Scientist: A phenylalanine sits on a strand of this site, with several of the binder's aromatic rings gathered around it. The target is an N-acetyltransferase from Flavobacteriaceae, possibly just one domain, and the design is an 87-residue minibinder.

Target sequence: MKLQKFTDIDFPNYFQLVNNEQVMEMITERSIQFGEAKKDYQELLENNSIASNFGSFKILDVISNEFIGLAKLEIKDKDSNEAEIGYMILPQYWGKGIGSAVAKELLEMAVAQTSINKLNAIIDPKNLASRKILINNGFVSKEFIDFDGLPGELLEFKI

Starting binder: PRFFAWFNADDDVELSEVELEALEFYVAAWEIVQDPKSSEEEMEELMEEIEKVIKSEDFDEDDEDFFEFFKQLYEFLLKFKEEKKKK

Here is the predicted structure of the unmutated complex.
């Protein structure tokens, strides 16, 4: 797989992900409709402008260039010493070890950045697959959170 | 874009005994927190069961992350109990 930043022409790929109920089940427990997705995408593009090595990336097949999903290594601003990781993978690509490979790649990208000393990840605790991936990469559970009726678990990795 | 959780399912999951127990405790805790009719007694009983798990000597090195899991779950319930008293 390869990672390339989302740009202004990639909204259809982003929408394909967030409008899919299966993709979003462990994230928002609902699909995201066009108007909301458009607004969120503008925020994604703004965040991508902060730094070249941080932001949201398309996950692409190296050979076919097919869109697989989204990987993120996000910072709040250029002075941040913390980054958040995540991924969303289209259901037809599940069960192929892609989430594990993406998490490892994001960790390697973060460790290469001298500005970052901590990684954060937030999952639905019932997402046992992603939880296993994070634990196997050395993340530690820190807090359970109620996000206004949406379940969350914060996990951290110290660089 | 700001969602809170940012991970979806990717692989098959085979649950160990510790993982199954941890999931069962989490689901029970979440149901108590989400149900406005849940009693303080239900919450305290679950917190006592979590304490028993935390104090168990059955955790090995590979289960260290589940020790942290149960510790954080206990704190989650405690925060909810204290916030409920203020309202």
């Amino acid at each position: 797989m390869k990672l390339q930043k989302f740009t202004d022409i990639d909204f259809p790929n982003y929408f394909q992900l967030v409008n899919n109920e299966q993709v979003m089940e462990m994230i928002t427990e609902r699909s995201i409709q066009f108007g909301e997705a458009k607004k969120d995408y503008q925020e994604l593009l703004e965040n991508n402008s902060i730094a070249s090595n941080f932001g949201s990336f398309k996950i692409l097949d190296v050979i076919s260039n097919e869109f697989i999903g989204l990987a993120k290594l996000e910072i709040k601003d250029k002075d941040s010493n913390e980054a958040e990781i995540g991924y969303m993978i289209l259901p037809q690509y599940w069960g192929k070890g892609i989430g594990s490979a993406v998490a490892k790649e994001l960790l390697e990208m973060a460790v290469a950045q001298t500005s970052i000393n901590k990684l954060n990840a937030i999952i639905d605790p019932k997402n046992l697959a992603s939880r296993k991936i994070l634990i196997n990469n050395g993340f530690v559970s820190k807090e359970f959170i109620d996000f206004d009726g949406l379940p969350g678990e914060l996990l951290e990795f110290k660089i | 874009p700001r969602f809170f959780a940012w991970f979806n399912a990717d692989d098959d999951v085979e649950l160990s005994e510790v993982e199954l127990e941890a999931l069962e405790f989490y689901v029970a805790a979440w149901e108590i927190v989400q149900d406005p009719k849940s009693s303080e007694e239900e919450m305290e009983e679950l917190m006592e069961e979590i304490e028993k798990v935390i104090k168990s000597e059955d955790f090995d090195e590979d289960d260290e992350d589940f020790f942290e899991f149960f510790k954080q779950l206990y704190e989650f319930l405690l925060k909810f109990k204290e916030e409920k008293k203020k309202k």

Colleague: That is the target's Phe144, which meets binder helices 1 and 3, while the binder's N-terminal loop lies along target strands. Every structure and outcome here is a model's prediction, not a laboratory measurement.

Scientist: What do P1R and A9T do in round one?

Colleague: They leave the ranking about level, so the starting design remains the running best. Binder Arg1 forms a salt bridge with target Glu74 but approaches the similarly charged Lys72, and these effects may cancel. Binder Thr9 trades alanine's backbone hydrogen bond and packing with target Trp94 for contact with Ala129.

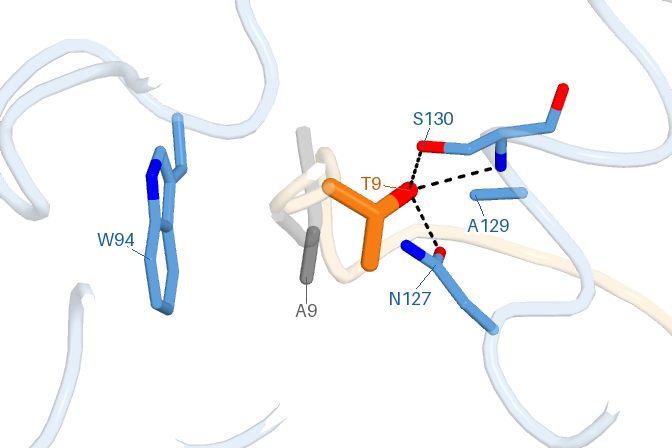
A9T near target Trp94 and Ala129, with the old side chain gray, the new one orange and target residues blue. Here and below, any dashes link polar atoms that lie close in one sampled model; some don't hold up in repeat predictions, and the text doesn't count them.

Scientist: And F66M with L73A?

Colleague: That pair is expected to hurt. Binder position 66 only grazes target Arg131 either way. On helix 3, however, Leu73 rests against target Phe144, which alanine hardly reaches. Lost hydrophobic packing is a plausible cause, though neither mutation is isolated.

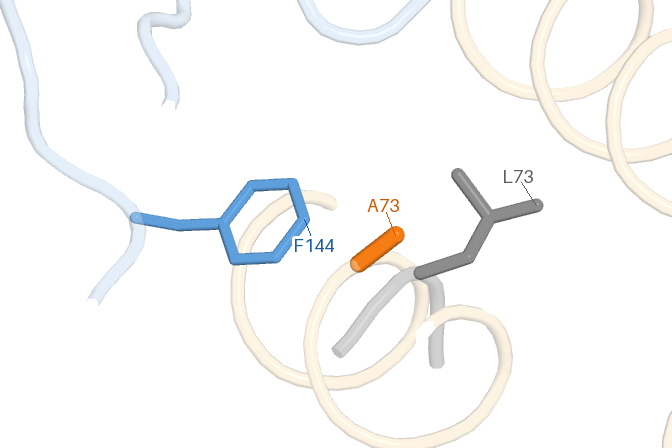
L73A beside target Phe144, with the old binder laid onto the new pose.

Scientist: What about R2Y and F76W?

Colleague: The design ranks lower. Binder position 2 has little target contact before or after. Binder Phe76 spans target Phe144, Ile145 and Asp146, whereas tryptophan keeps only Phe144, so the larger ring may fit less well.

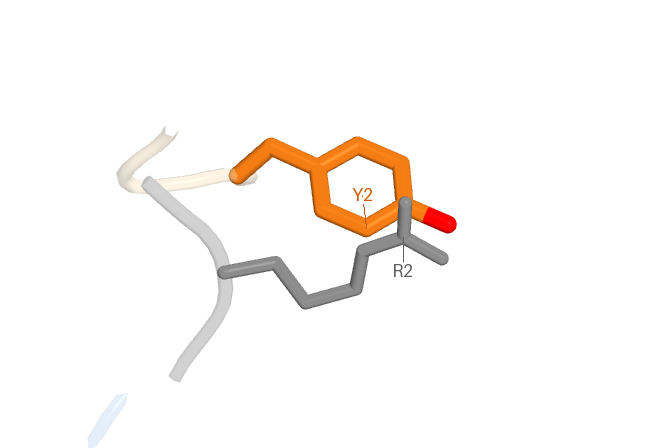
R2Y, with no target residue close enough to be drawn.

Scientist: How do F4M and F69L fare?

Colleague: They bring a large predicted loss. Methionine at binder position 4 gives up ring packing with target Phe147. Leu69 still touches target Arg131 and Phe144, but the neighboring salt bridge from binder Asp65 to Arg131 disappears. Either missing ring could matter.

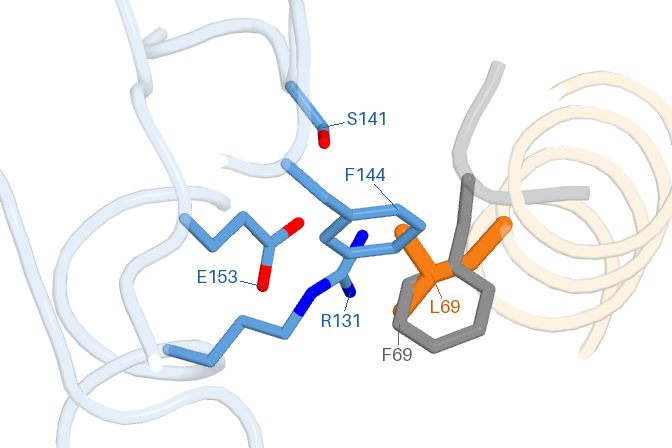
F69L among target Arg131, Ser141, Phe144 and Glu153.

Scientist: Suppose the mutations are F69Y and L73F.

Colleague: The calculation strongly disfavors them. Both original side chains lie against target Phe144, but the variant cannot be placed reliably, so its contacts offer no explanation.

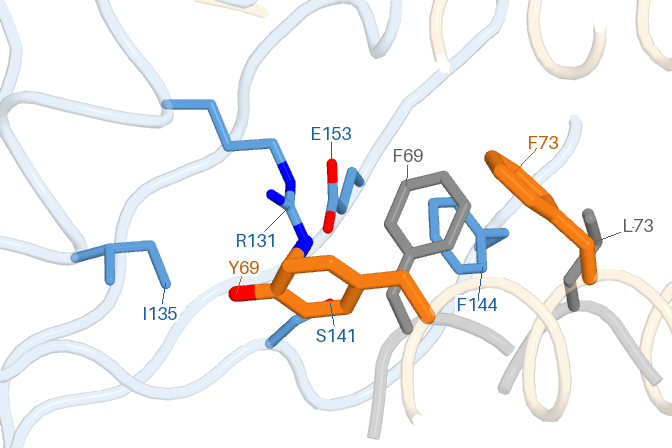
F69Y and L73F near target Arg131, Phe144 and Glu153.

Scientist: And L73F paired with N8K?

Colleague: This ranks far lower too, again without a trustworthy pose. Binder Asn8 hydrogen-bonds to the backbone of target Ile89, which a long, charged lysine might not manage. L73F is common to both rounds, suggesting crowding near target Phe144, but it never appears alone.

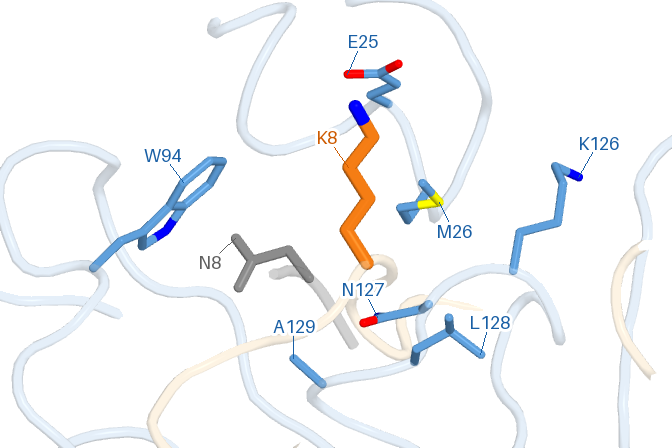
N8K laid onto the earlier design's pose, near target Met26, Trp94 and Asn127.

Scientist: What happens with F7M and E68Q?

Colleague: The ranking hardly moves, and the running best stands. Binder Phe7 occupies a largely hydrophobic pocket including target Ile85, Tyr87, Ile123 and Leu134. Methionine lies against target Met26 and Trp94 instead, which may compensate, though the contacts don't fully explain the tolerance. Binder position 68 is peripheral in both forms.

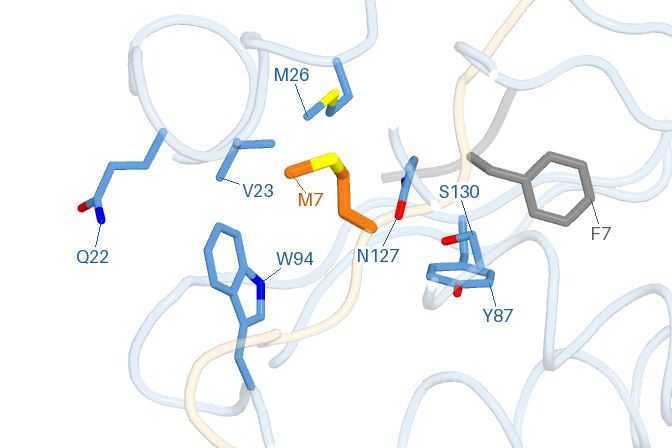
F7M near target Met26, Tyr87 and Trp94, with the old binder laid onto the new pose.

Scientist: How about R2N with A9Q?

Colleague: There is no clear predicted change, so neither is kept. Binder Asn2 has no lasting contact, and Gln9 merely brushes target Trp94. The original alanine's grip on that tryptophan again looks dispensable.

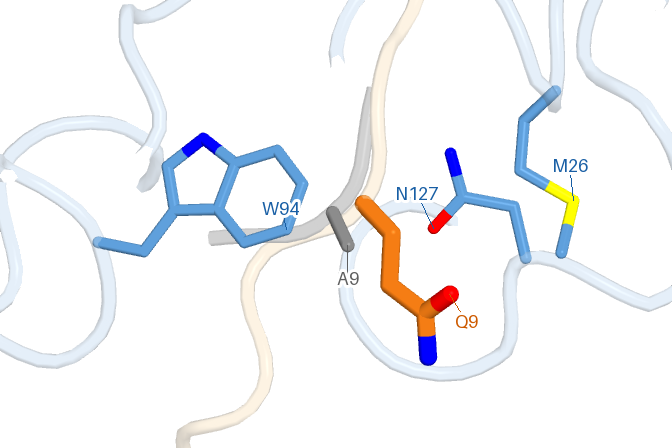
A9Q near target Met26, Trp94 and Asn127.

Scientist: What of L15I and F76I?

Colleague: Together they are expected to hurt badly. Binder position 15 keeps its contact with target Leu128. Ile76 retains target Phe144 but loses Ile145 and Asp146, as tryptophan did, hinting that phenylalanine's shape suits this stretch of strand.

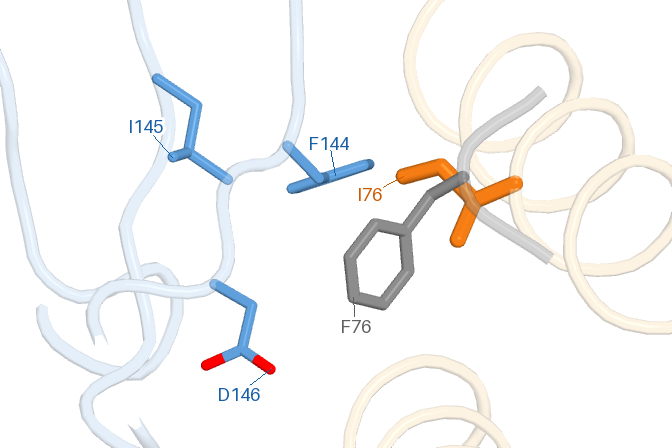
F76I beside target Phe144, Ile145 and Asp146.

Scientist: And W6E with F76W?

Colleague: That is a large predicted loss. Binder Trp6 lies against target Leu70, Lys72 and Met88, while its backbone hydrogen-bonds to Tyr87 and Ile122. Glutamate loses all this and ends up by target Trp94 as the pose shifts. A charged replacement probably unseats the loop, although Trp76 may share the blame.

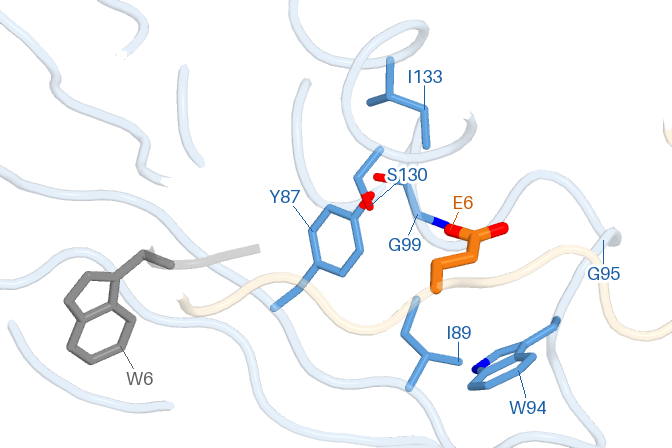
W6E near target Trp94 and Gly99, with the old binder laid onto the new pose.

Scientist: Where do F4M and Y26I land?

Colleague: They rank lower. Binder Met4 again leaves target Phe147. On helix 1, Ile26 keeps tyrosine's contacts with target Pro125 and Phe144 but loses Lys126. Both mutations remove a flat ring, which may cost packing surface.

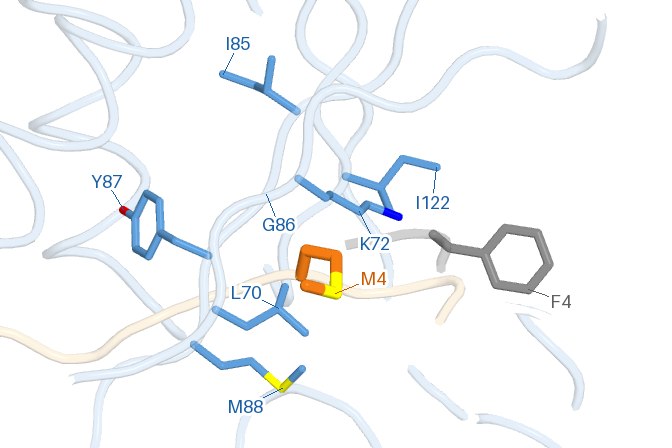
F4M near target Gly86, Tyr87 and Ile122, with the old binder laid onto the new pose.

Scientist: What about D65P and Q72R?

Colleague: The calculation favors them, and this becomes the running best. Binder Pro65 stays against target Ile135 but surrenders the Arg131 salt bridge. Arg72 preserves glutamine's packing and its hydrogen bond to the backbone of target Lys142, and also reaches Ser141. Its longer side chain may cover the strand well enough to offset the nearby positive charge, though the credit cannot be divided.

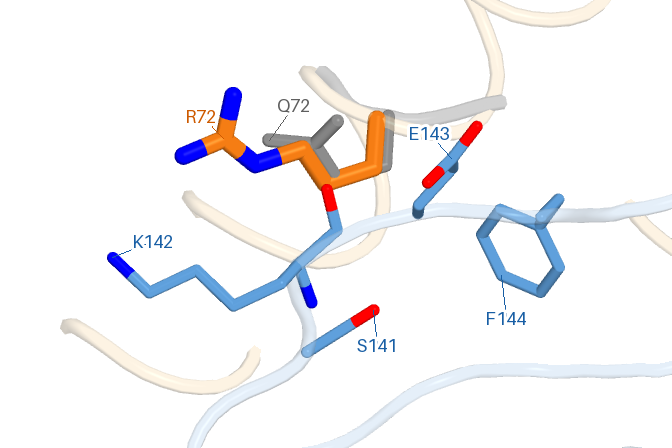
Q72R beside target Ser141, Lys142 and Phe144.

Scientist: On that background, what do Y26W and F69Y do?

Colleague: They give a predicted gain and join the running best. Binder Trp26 keeps target Pro125 and Phe144 while exchanging Lys126 for Pro151, and prolines make good partners for aromatic faces. Tyr69 keeps target Arg131 and Phe144 and extends to Glu153. Either could be responsible, and the earlier loss with F69Y may reflect its partner, L73F.

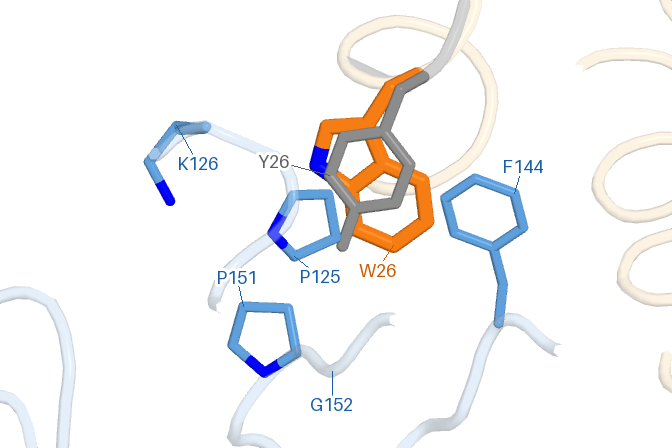
Y26W among target Pro125, Lys126, Phe144 and Pro151.

Scientist: How do W6N and Q34I compare?

Colleague: They rank much lower. Binder Asn6 keeps the backbone hydrogen bonds and adds others to target Lys72 and Glu84, but loses Leu70 and Met88. Ile34 cannot make glutamine's hydrogen bond to target Asp146. The new polar contacts apparently cannot cover those losses.

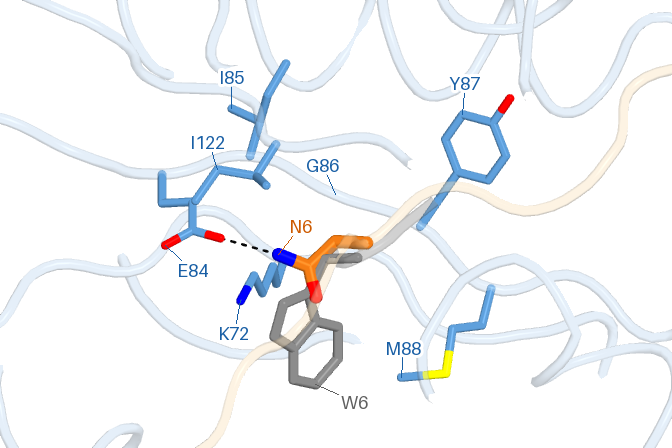
W6N near target Lys72, Glu84, Tyr87 and Met88.

Scientist: And F4Y with L15E?

Colleague: The prediction is essentially unchanged, as is the running best. Binder Tyr4 still meets target Phe147, and Glu15 still meets Leu128. Position 4 seems to accept another aromatic ring, and position 15 even a charge.

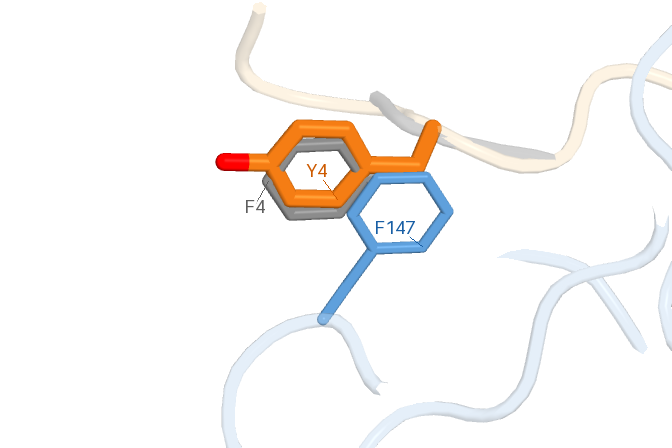
F4Y beside target Phe147.

Scientist: What if F4Y comes with F7P?

Colleague: That is heavily disfavored by the calculation. Binder Pro7 leaves the pocket for target Trp94, the pose shifts, and Tyr4 loses target Phe147. Since F4Y was tolerated before, proline is the likelier cause: it restricts the backbone and lacks an amide hydrogen.

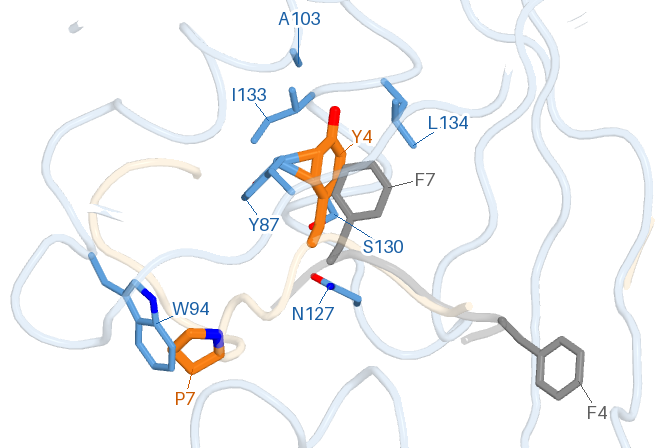
F7P and F4Y near target Tyr87 and Trp94, with the old binder laid onto the new pose.

Scientist: And F4Y with W6P?

Colleague: The predicted loss is large. Binder Pro6 retains only target Lys72, losing the backbone hydrogen bonds to Tyr87 and Ile122. Tyr4 moves to target Ile27 and Thr28, while binder Phe3 loses Val18, Met24 and Ile27. Proline probably disrupts the loop's alignment along the strands.

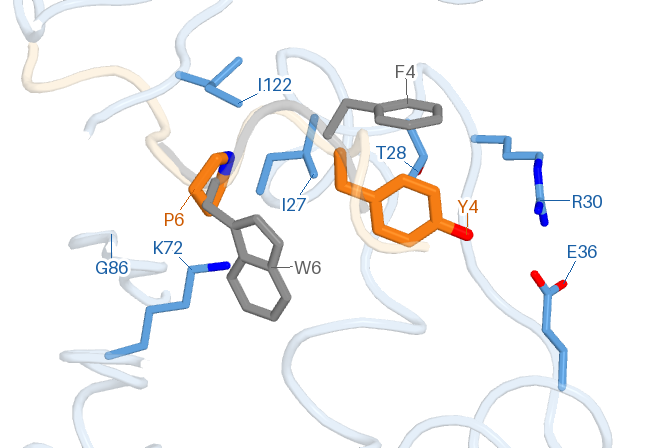
W6P and F4Y near target Ile27, Thr28, Lys72 and Ile122.

Scientist: What do F7R and W26V do?

Colleague: They are expected to hurt considerably. Binder Arg7 keeps only target Tyr87 from the pocket, and the pose shifts. Val26 loses target Phe144 and Pro151, though it reaches Lys126. A charge in a hydrophobic pocket and the loss of a broad ring could both contribute.

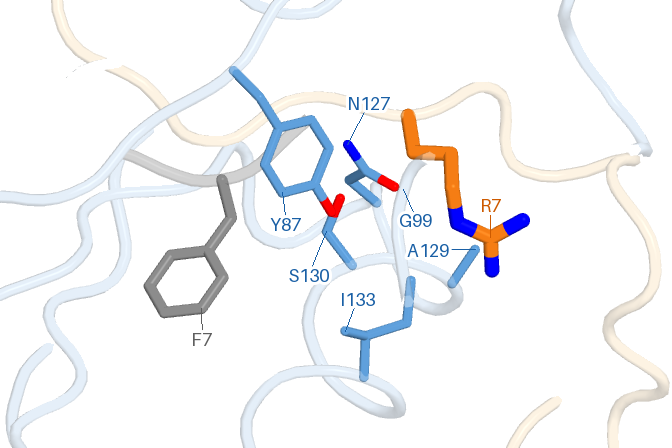
F7R near target Tyr87, Asn127 and Ser130, with the old binder laid onto the new pose.

Scientist: Which design comes out best overall?

Colleague: The one carrying Y26W, D65P, F69Y and Q72R. It ranks higher than the start, and its interface is predicted with confidence.

Final binder: PRFFAWFNADDDVELSEVELEALEFWVAAWEIVQDPKSSEEEMEELMEEIEKVIKSEDFDEDDEPFFEYFKRLYEFLLKFKEEKKKK

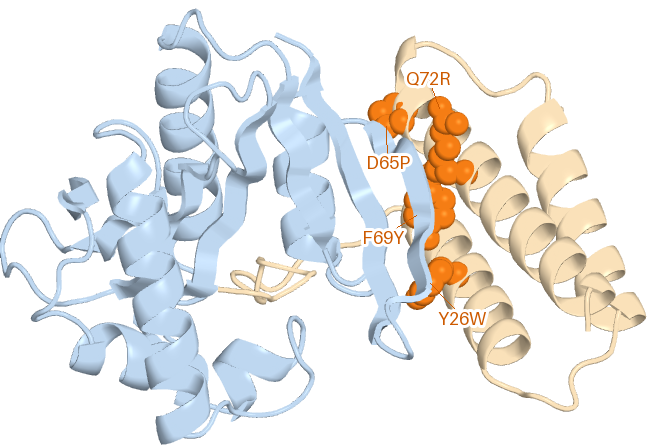
The whole final complex, with the target pale blue, the binder pale orange and side chains that differ from the start as orange spheres.

Scientist: So what does this target want from a binder?

Colleague: The predictions favor two anchored regions, though paired mutations leave individual contributions uncertain. In the binder's loop, they favor Trp6 with its backbone bonded to target Tyr87 and Ile122, an aromatic at position 4 against target Phe147, and phenylalanine at 7, where methionine is tolerated. Binder Phe3 and Asn8 supply further packing and hydrogen bonds. Positions 1 and 9 look permissive.

Around target Phe144, they favor binder Trp26 and Tyr69, a medium-sized leucine at 73 and phenylalanine at 76, together with Arg72 along the strand and Pro65 against target Ile135. They argue against proline or charge at binder positions 6 and 7, a small polar residue at 6, aliphatic replacements for the rings at 4, 26, 69 and 76, and either shrinking or enlarging the side chains at 73 and 76.